# Minibinder substitutions against a Bradyrhizobium universal stress protein

The target was a universal stress protein from Bradyrhizobium, or possibly one domain of it. Its site comprised an N-terminal strand and the helices flanking it.

Target sequence: MIIVAATDFSTRSHRALRQAGLLARSRRAELHLVHVVDEDQPADLVRMEEREAQRVLVEQIGSMPELHDARCYPTVVKGHPFDGILRAAAAVGQISS

Starting binder, 63 residues: DDNYLIVIFPDLTILIIDRETGDKAMIYWDFEKDPSVIATLPSGKRLLFYFEDGNVYMRELPN

The two are predicted to dock like this:
Amino acid sequence: MIIVAATDFSTRSHRALRQAGLLARSRRAELHLVHVVDEDQPADLVRMEEREAQRVLVEQIGSMPELHDARCYPTVVKGHPFDGILRAAAAVGQISS
Amino acid sequence: DDNYLIVIFPDLTILIIDRETGDKAMIYWDFEKDPSVIATLPSGKRLLFYFEDGNVYMRELPN
Repeated sequence: MIIVAATDFSTRSHRALRQAGLLARSRRAELHLVHVVDEDQPADLVRMEEREAQRVLVEQIGSMPELHDARCYPTVVKGHPFDGILRAAAAVGQISS
Repeated sequence: DDNYLIVIFPDLTILIIDRETGDKAMIYWDFEKDPSVIATLPSGKRLLFYFEDGNVYMRELPN
């Protein structure tokens, strides 16, 4: 089993990450945390948001017990939110098979 | 034997993909309480949601 959990850094998505962490630990599955940066912006802004998102993902993994104790890997992708999430999920599924 | 890909969206929609068959299902989870454990049955088409009060809920993937 492979788990991909997307976050928009909202309170609701934070609860989603907790659930994903619990499932990953229960199944001893890899958990990939994904954030999508909107690419329809000036390139400098996209790069800055990518760096900040990566930093925040790493912080969440270190601070949330459900993620810290799981095999959890941060990933930041560019694109539209739902398409970006699906592309990241597809890539992870191919690598782990 | 567990070939599932689980995609959890920020709105807590869950997409479950069987990587062997390509079968897909989408589940929307109601969040009055957080489950303590989420598990799958060996058949792979059912999710079990365990709660601290001892309740267990099951969601079945469509066809």

All structures and binding outcomes here came from computation, with none measured experimentally.

In the starting model, the binder's first strand paired with target I2, V4 and A6 through backbone hydrogen bonds. Binder L5, V7 and F9 faced the target helix bearing F82 and A89, while binder I6 and I8 pointed the other way. Each mutant was made from the running best, initially this design, and compared with it.

## I8E, P10N and A39M

With I8E, P10N and A39M, predicted binding was far weaker. Binder I8 had rested against target A5 and A20, loop residue P10 had met target A6, T7 and D8, and binder A39 was peripheral. The mutant could not be placed reliably. Burying a charge between alanines was a plausible cause, though not an isolated one.

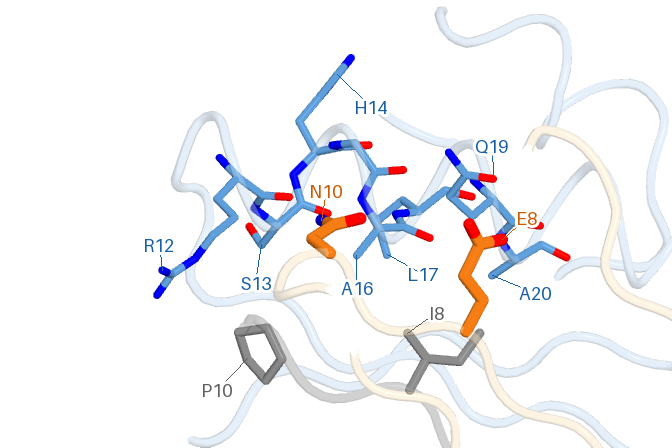
I8E and P10N overlaid on the earlier pose near target S13, A16 and A20, with old side chains gray, new ones orange and target residues blue. Each close-up shows one of several predicted models, with close polar atoms joined by dashes; some don't hold up in repeat predictions, and the text doesn't count them.

## I6R and F9M

The I6R, F9M mutant underperformed in silico, and its binding mode was uncertain. Binder I6 had contacted target M1 and I3, and binder F9 target F82, I85 and L86. These nonpolar patches may have been poorly served by a charge, the loss of a ring, or both.

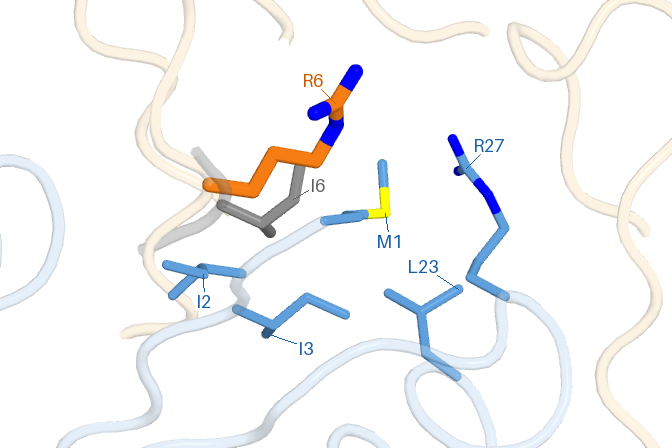
I6R beside target M1, I3, L23 and R27.

## L5F, I6M and L12I

Combining L5F, I6M and L12I gave a large predicted loss, with no dependable complex. Binder L5 had touched target I2 and A89, and second-strand L12 target R12 and A16. All three positions stayed hydrophobic, suggesting that shape mattered too.

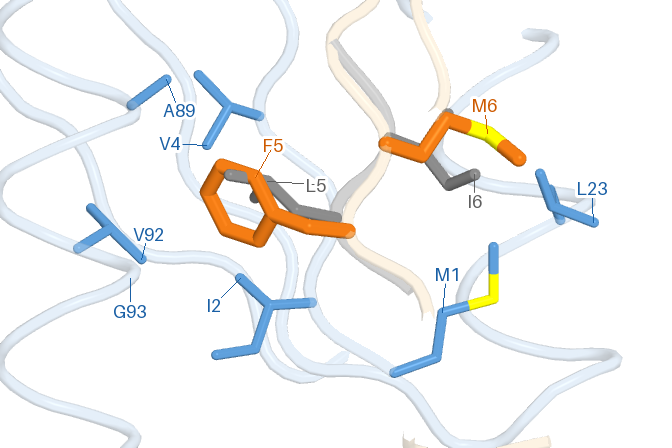
I6M and L5F among target M1, I2, V4 and A89.

## V7S and I8M

V7S with I8M was predicted to be strongly deleterious. Serine put a hydroxyl where binder V7 had met target A89, and methionine replaced a branched side chain with a longer, flexible one. Without a trustworthy model, neither could be singled out.

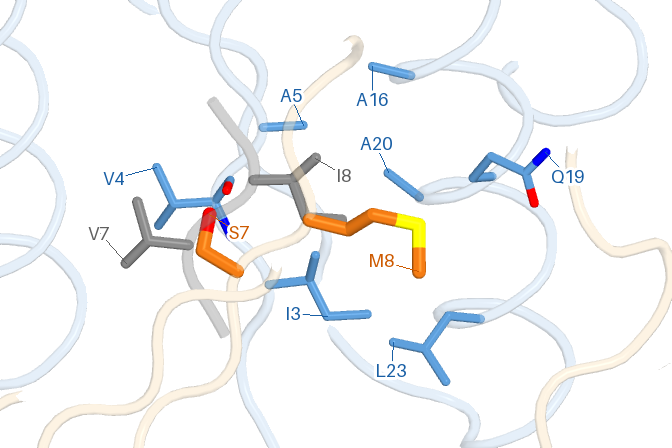
I8M and V7S overlaid on the earlier pose near target V4, A5 and A20.

## L12F and W29F

The L12F, W29F mutant outperformed the starting design in silico and became the running best. Whereas binder L12 had contacted target R12 and A16, F12 lay across target R15, A16 and Q19. Target R12 gained a backbone hydrogen bond from binder D11 and a salt bridge with binder D34. Loop position 29 had no persistent contact either way, so the ring covering the helix was the likelier, but unproven, contributor.

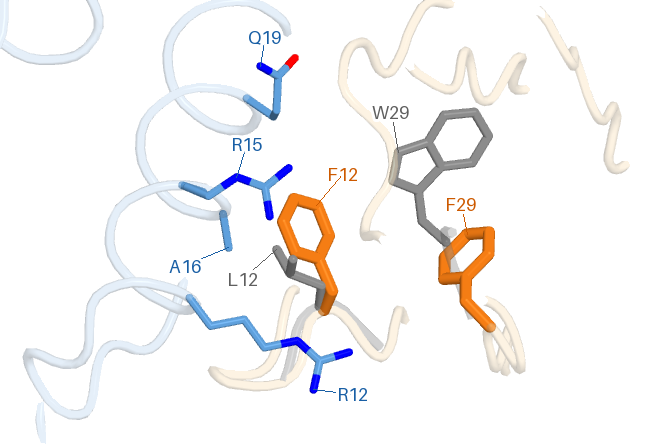
L12F and W29F with target R12, R15, A16 and Q19.

## I6V and F9H

Predicted binding weakened sharply with I6V and F9H, and no reliable arrangement emerged. Valine offered less bulk to target M1 and I3, while histidine brought polarity toward target F82 and I85. Either may have loosened the hydrophobic packing.

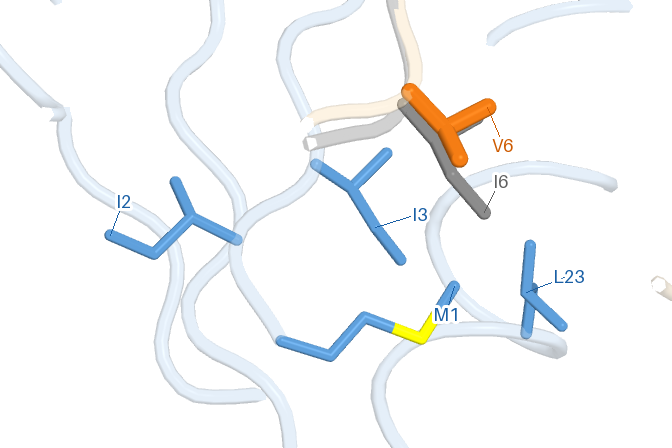
I6V near target M1, I2, I3 and L23.

## D2Q, L5V and I8G

D2Q, L5V and I8G together produced a large predicted loss, leaving the binder's placement unresolved. Glutamine removed the charge that had paired binder D2 with target R27, and valine shortened position 5. Glycine, a poor strand former, left no side chain for target A5 and A20.

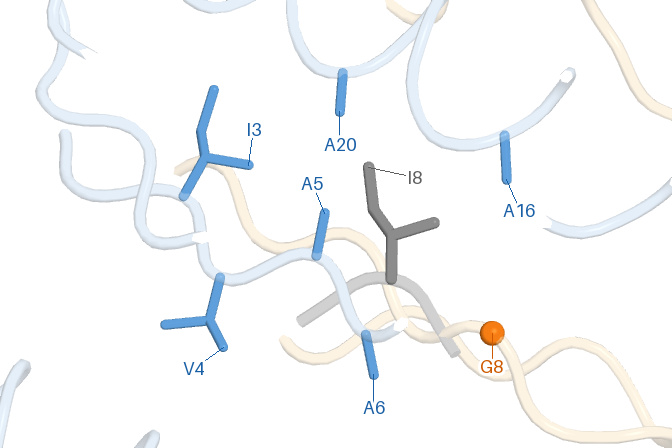
I8G overlaid on the earlier pose near target A5, A16 and A20.

## V7A, I8L and I38V

The V7A, I8L, I38V mutant badly underperformed in silico. It trimmed the binder side chains that had met target A89 and Q19, at positions 7 and 38 respectively, and reshaped position 8. Reduced packing was a possible reason, but the model was too uncertain to show it.

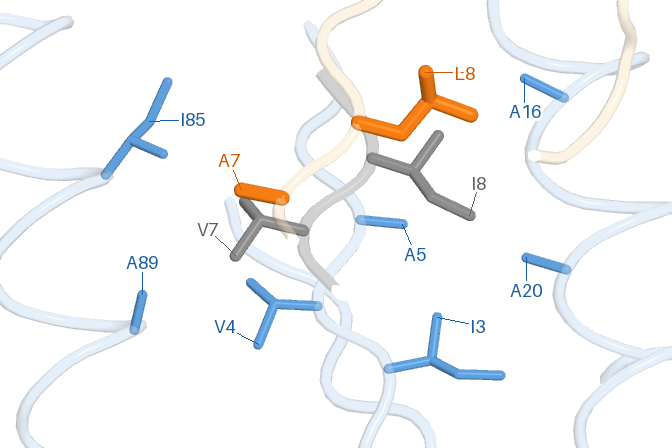
I8L and V7A among target A5, A20, I85 and A89.

## F9I and F12W

F9I plus F12W was predicted to be highly deleterious and yielded no credible complex. Isoleucine removed the ring beside target F82 and I85, while tryptophan enlarged the one against target R15, A16 and Q19. Lost aromatic contact or crowding could have been responsible.

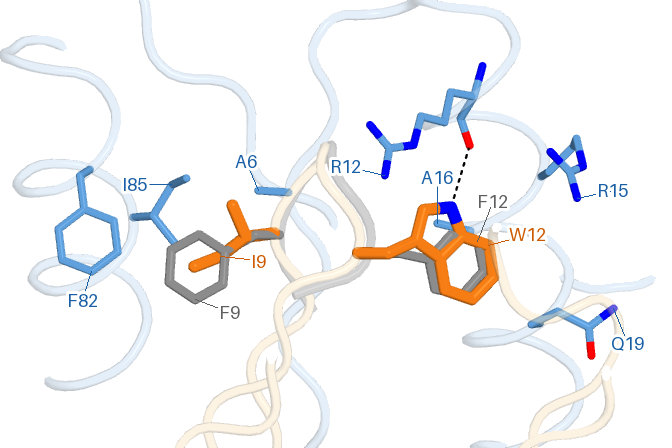
F12W and F9I with target R15, A16, Q19, F82 and I85.

## L5V, I6L and I8L

Predicted binding was stronger with L5V, I6L and I8L, and all three were carried forward. Binder L6 retained the isoleucine's contacts, and L8 preserved the strand pairing while trading target A5 for A16. Binder V5 only grazed the target. Among other changes, binder P10 gained target S13, and binder F12 exchanged target Q19 for R12. The leucines may have seated the strand better, although their effects were not separated.

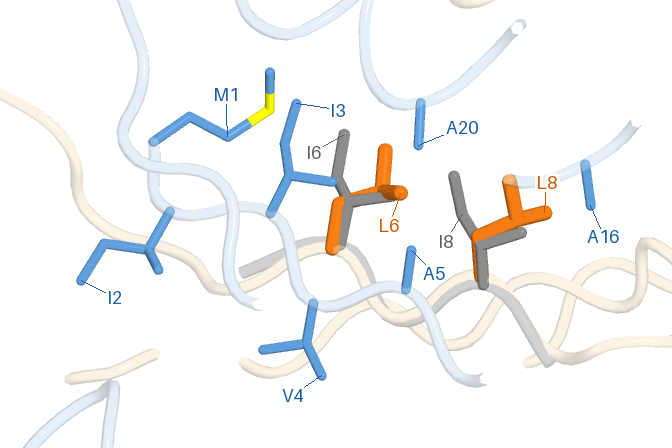
I8L and I6L beside target M1, I3, A16 and A20.

## L6I and V37A

L6I with V37A was predicted to be neutral and was not kept. Binder I6 lost target I3 but held M1 and the backbone pairing, which apparently sufficed. Binder position 37, in the fourth strand, only brushed target Q19 before and after.

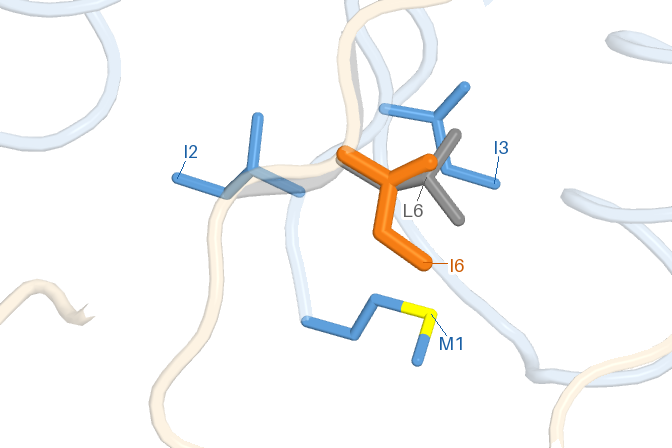
L6I next to target M1, I2 and I3.

## V5L and L47K

V5L and L47K brought a large predicted gain, making this mutant the running best. Restored binder L5 again reached target I2 and A89, while fifth-strand position 47 had no lasting contact in either form. The binder also shifted: its L8 traded target A16 for I3, its F12 regained target Q19, and its F29 backbone hydrogen-bonded to that glutamine. Leucine's longer reach probably helped, but an indirect effect of the lysine remained possible.

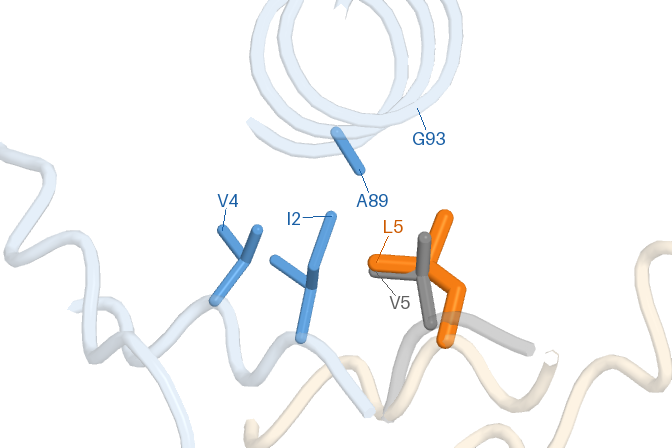
V5L among target I2, V4, A89 and G93.

## L6I and R59E

L6I and R59E left predicted binding about the same, so the running best stood. Binder I6 again gave up target I3 while staying paired with the target strand. The charge reversal fell at a sixth-strand position without stable target contact, which may explain its tolerance.

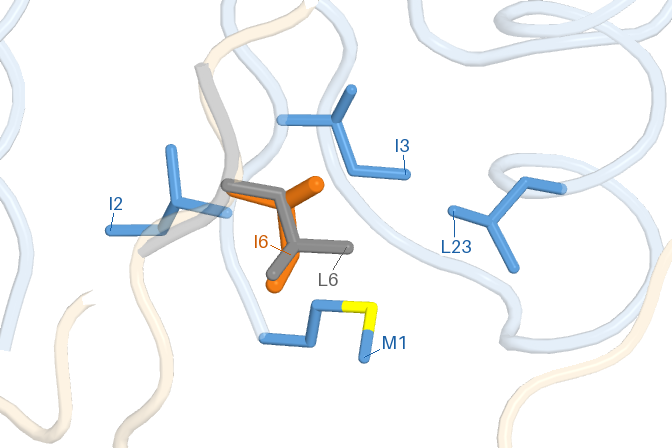
L6I with target M1, I2, I3 and L23.

## Y4F, L6V and E32D

The Y4F, L6V, E32D mutant underperformed in silico. The strand hydrogen bonds and the loop's salt bridge to target R15 survived, but binder positions 4, 6 and 32 lost packing against target M1, I3 and R15, respectively. Several small losses may have added up.

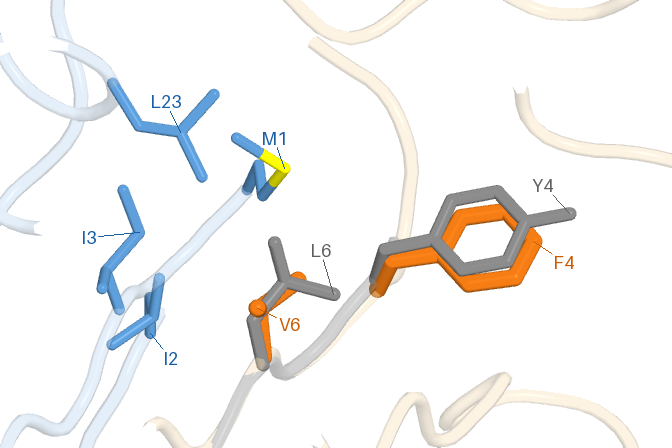
L6V and Y4F near target M1, I2 and I3.

## F31S and D34N

The loop substitutions F31S and D34N were predicted to be neutral and were not adopted. Binder S31 kept the backbone hydrogen bond to target Q19 and replaced ring packing with another hydrogen bond, perhaps an even trade. Binder position 34 had no steady partner in this pose.

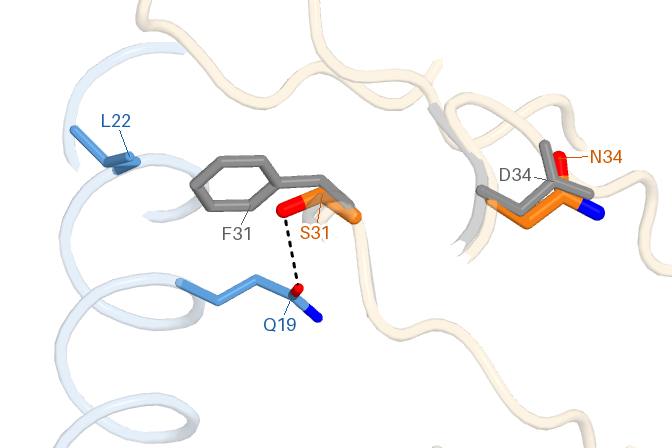
F31S and D34N with target Q19 and L22.

## L8I and F31S

The L8I, F31S mutant roughly matched the running best in silico without replacing it. Like leucine, binder I8 contacted target I3, A5 and A20, and binder S31 again hydrogen-bonded to target Q19. Either branched isomer seemed to fit position 8.

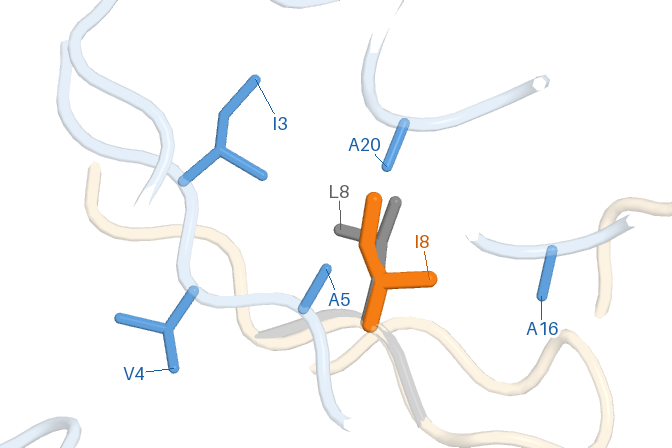
L8I among target I3, A5, A16 and A20.

## F12L and F29W

Predicted binding was far weaker after the reversions F12L and F29W. Binder L12 touched only target R12, giving up R15, A16 and Q19. Binder W29 still leaned on target Q19, but binder positions 29 and 31 lost their backbone hydrogen bonds to it. This supported the phenylalanine pair as a fit for the helix, without showing which mattered more.

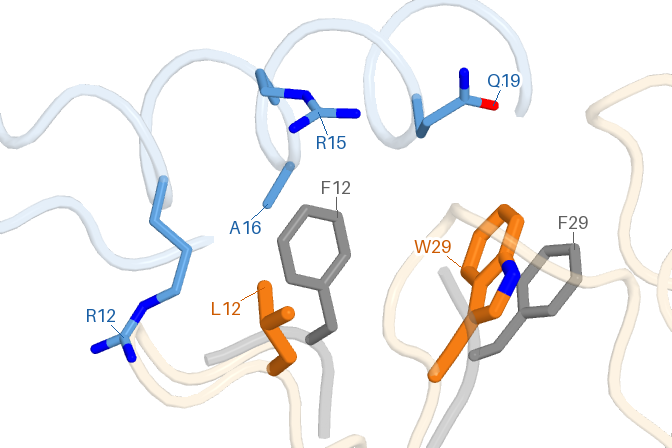
F12L and F29W beside target R12, R15, A16 and Q19.

## L6I, L8I and E52K

L6I, L8I and E52K gave no clear predicted change and were not retained. Both isoleucines maintained the strand pairing and most packing, although binder position 8 lost target I3. Binder position 52 had no regular target contact with either charge.

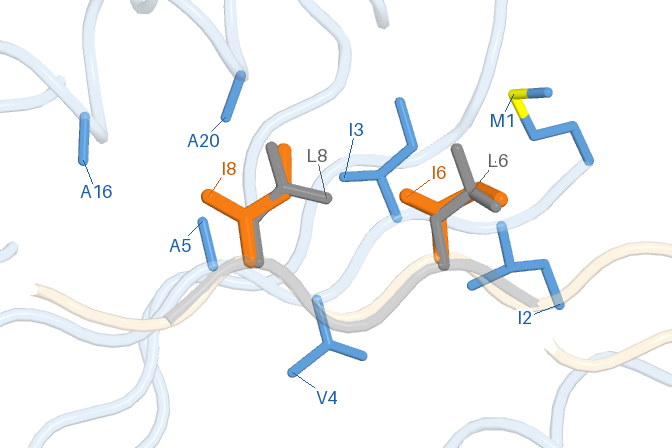
L8I and L6I near target M1, I3, A5 and A20.

## The final design and the target's preferences

The best design overall was the mutant obtained with V5L and L47K. It differed from the start by I6L, I8L, L12F, W29F and L47K, and had far stronger predicted binding and a confidently modelled interface.

Final sequence: DDNYLLVLFPDFTILIIDRETGDKAMIYFDFEKDPSVIATLPSGKRKLFYFEDGNVYMRELPN

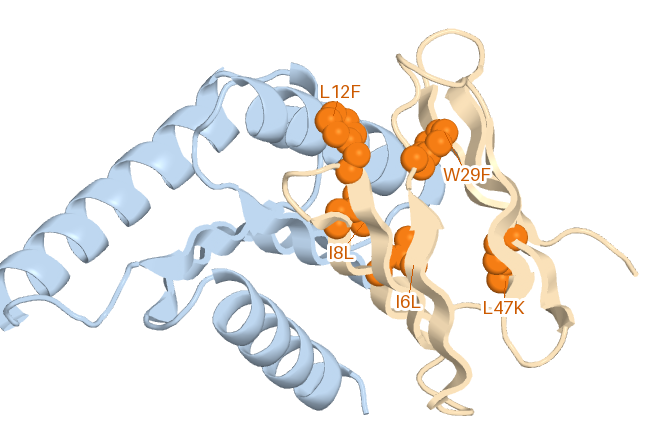
The whole final complex, with the target pale blue, the binder pale orange and side chains that differ from the start as orange spheres.

The predictions favored a binder strand paired with target I2, V4 and A6 and hydrophobic on both faces. On one face, they favored leucine at binder position 5, reaching target I2 and A89, and phenylalanine at 9, against target F82 and I85. On the other, leucine or isoleucine served at binder positions 6 and 8, covering target M1, I3, A5 and A20.

Along the target helix from R12 to Q19, the models preferred binder F12 together with F29. Binder backbone at 29 and 31 hydrogen-bonded to target Q19, with either phenylalanine or serine accepted at 31, while acidic binder D30 and E32 paired with target R15.

The predictions argued against charged or polar residues at binder positions 6 to 9, glycine at 8, removing the rings at 9 or 12, and trimming several contacting side chains at once. Mutants with larger aromatics at 5 or 12 also fared poorly. Because every mutant combined substitutions, each of these single-position preferences remained an inference.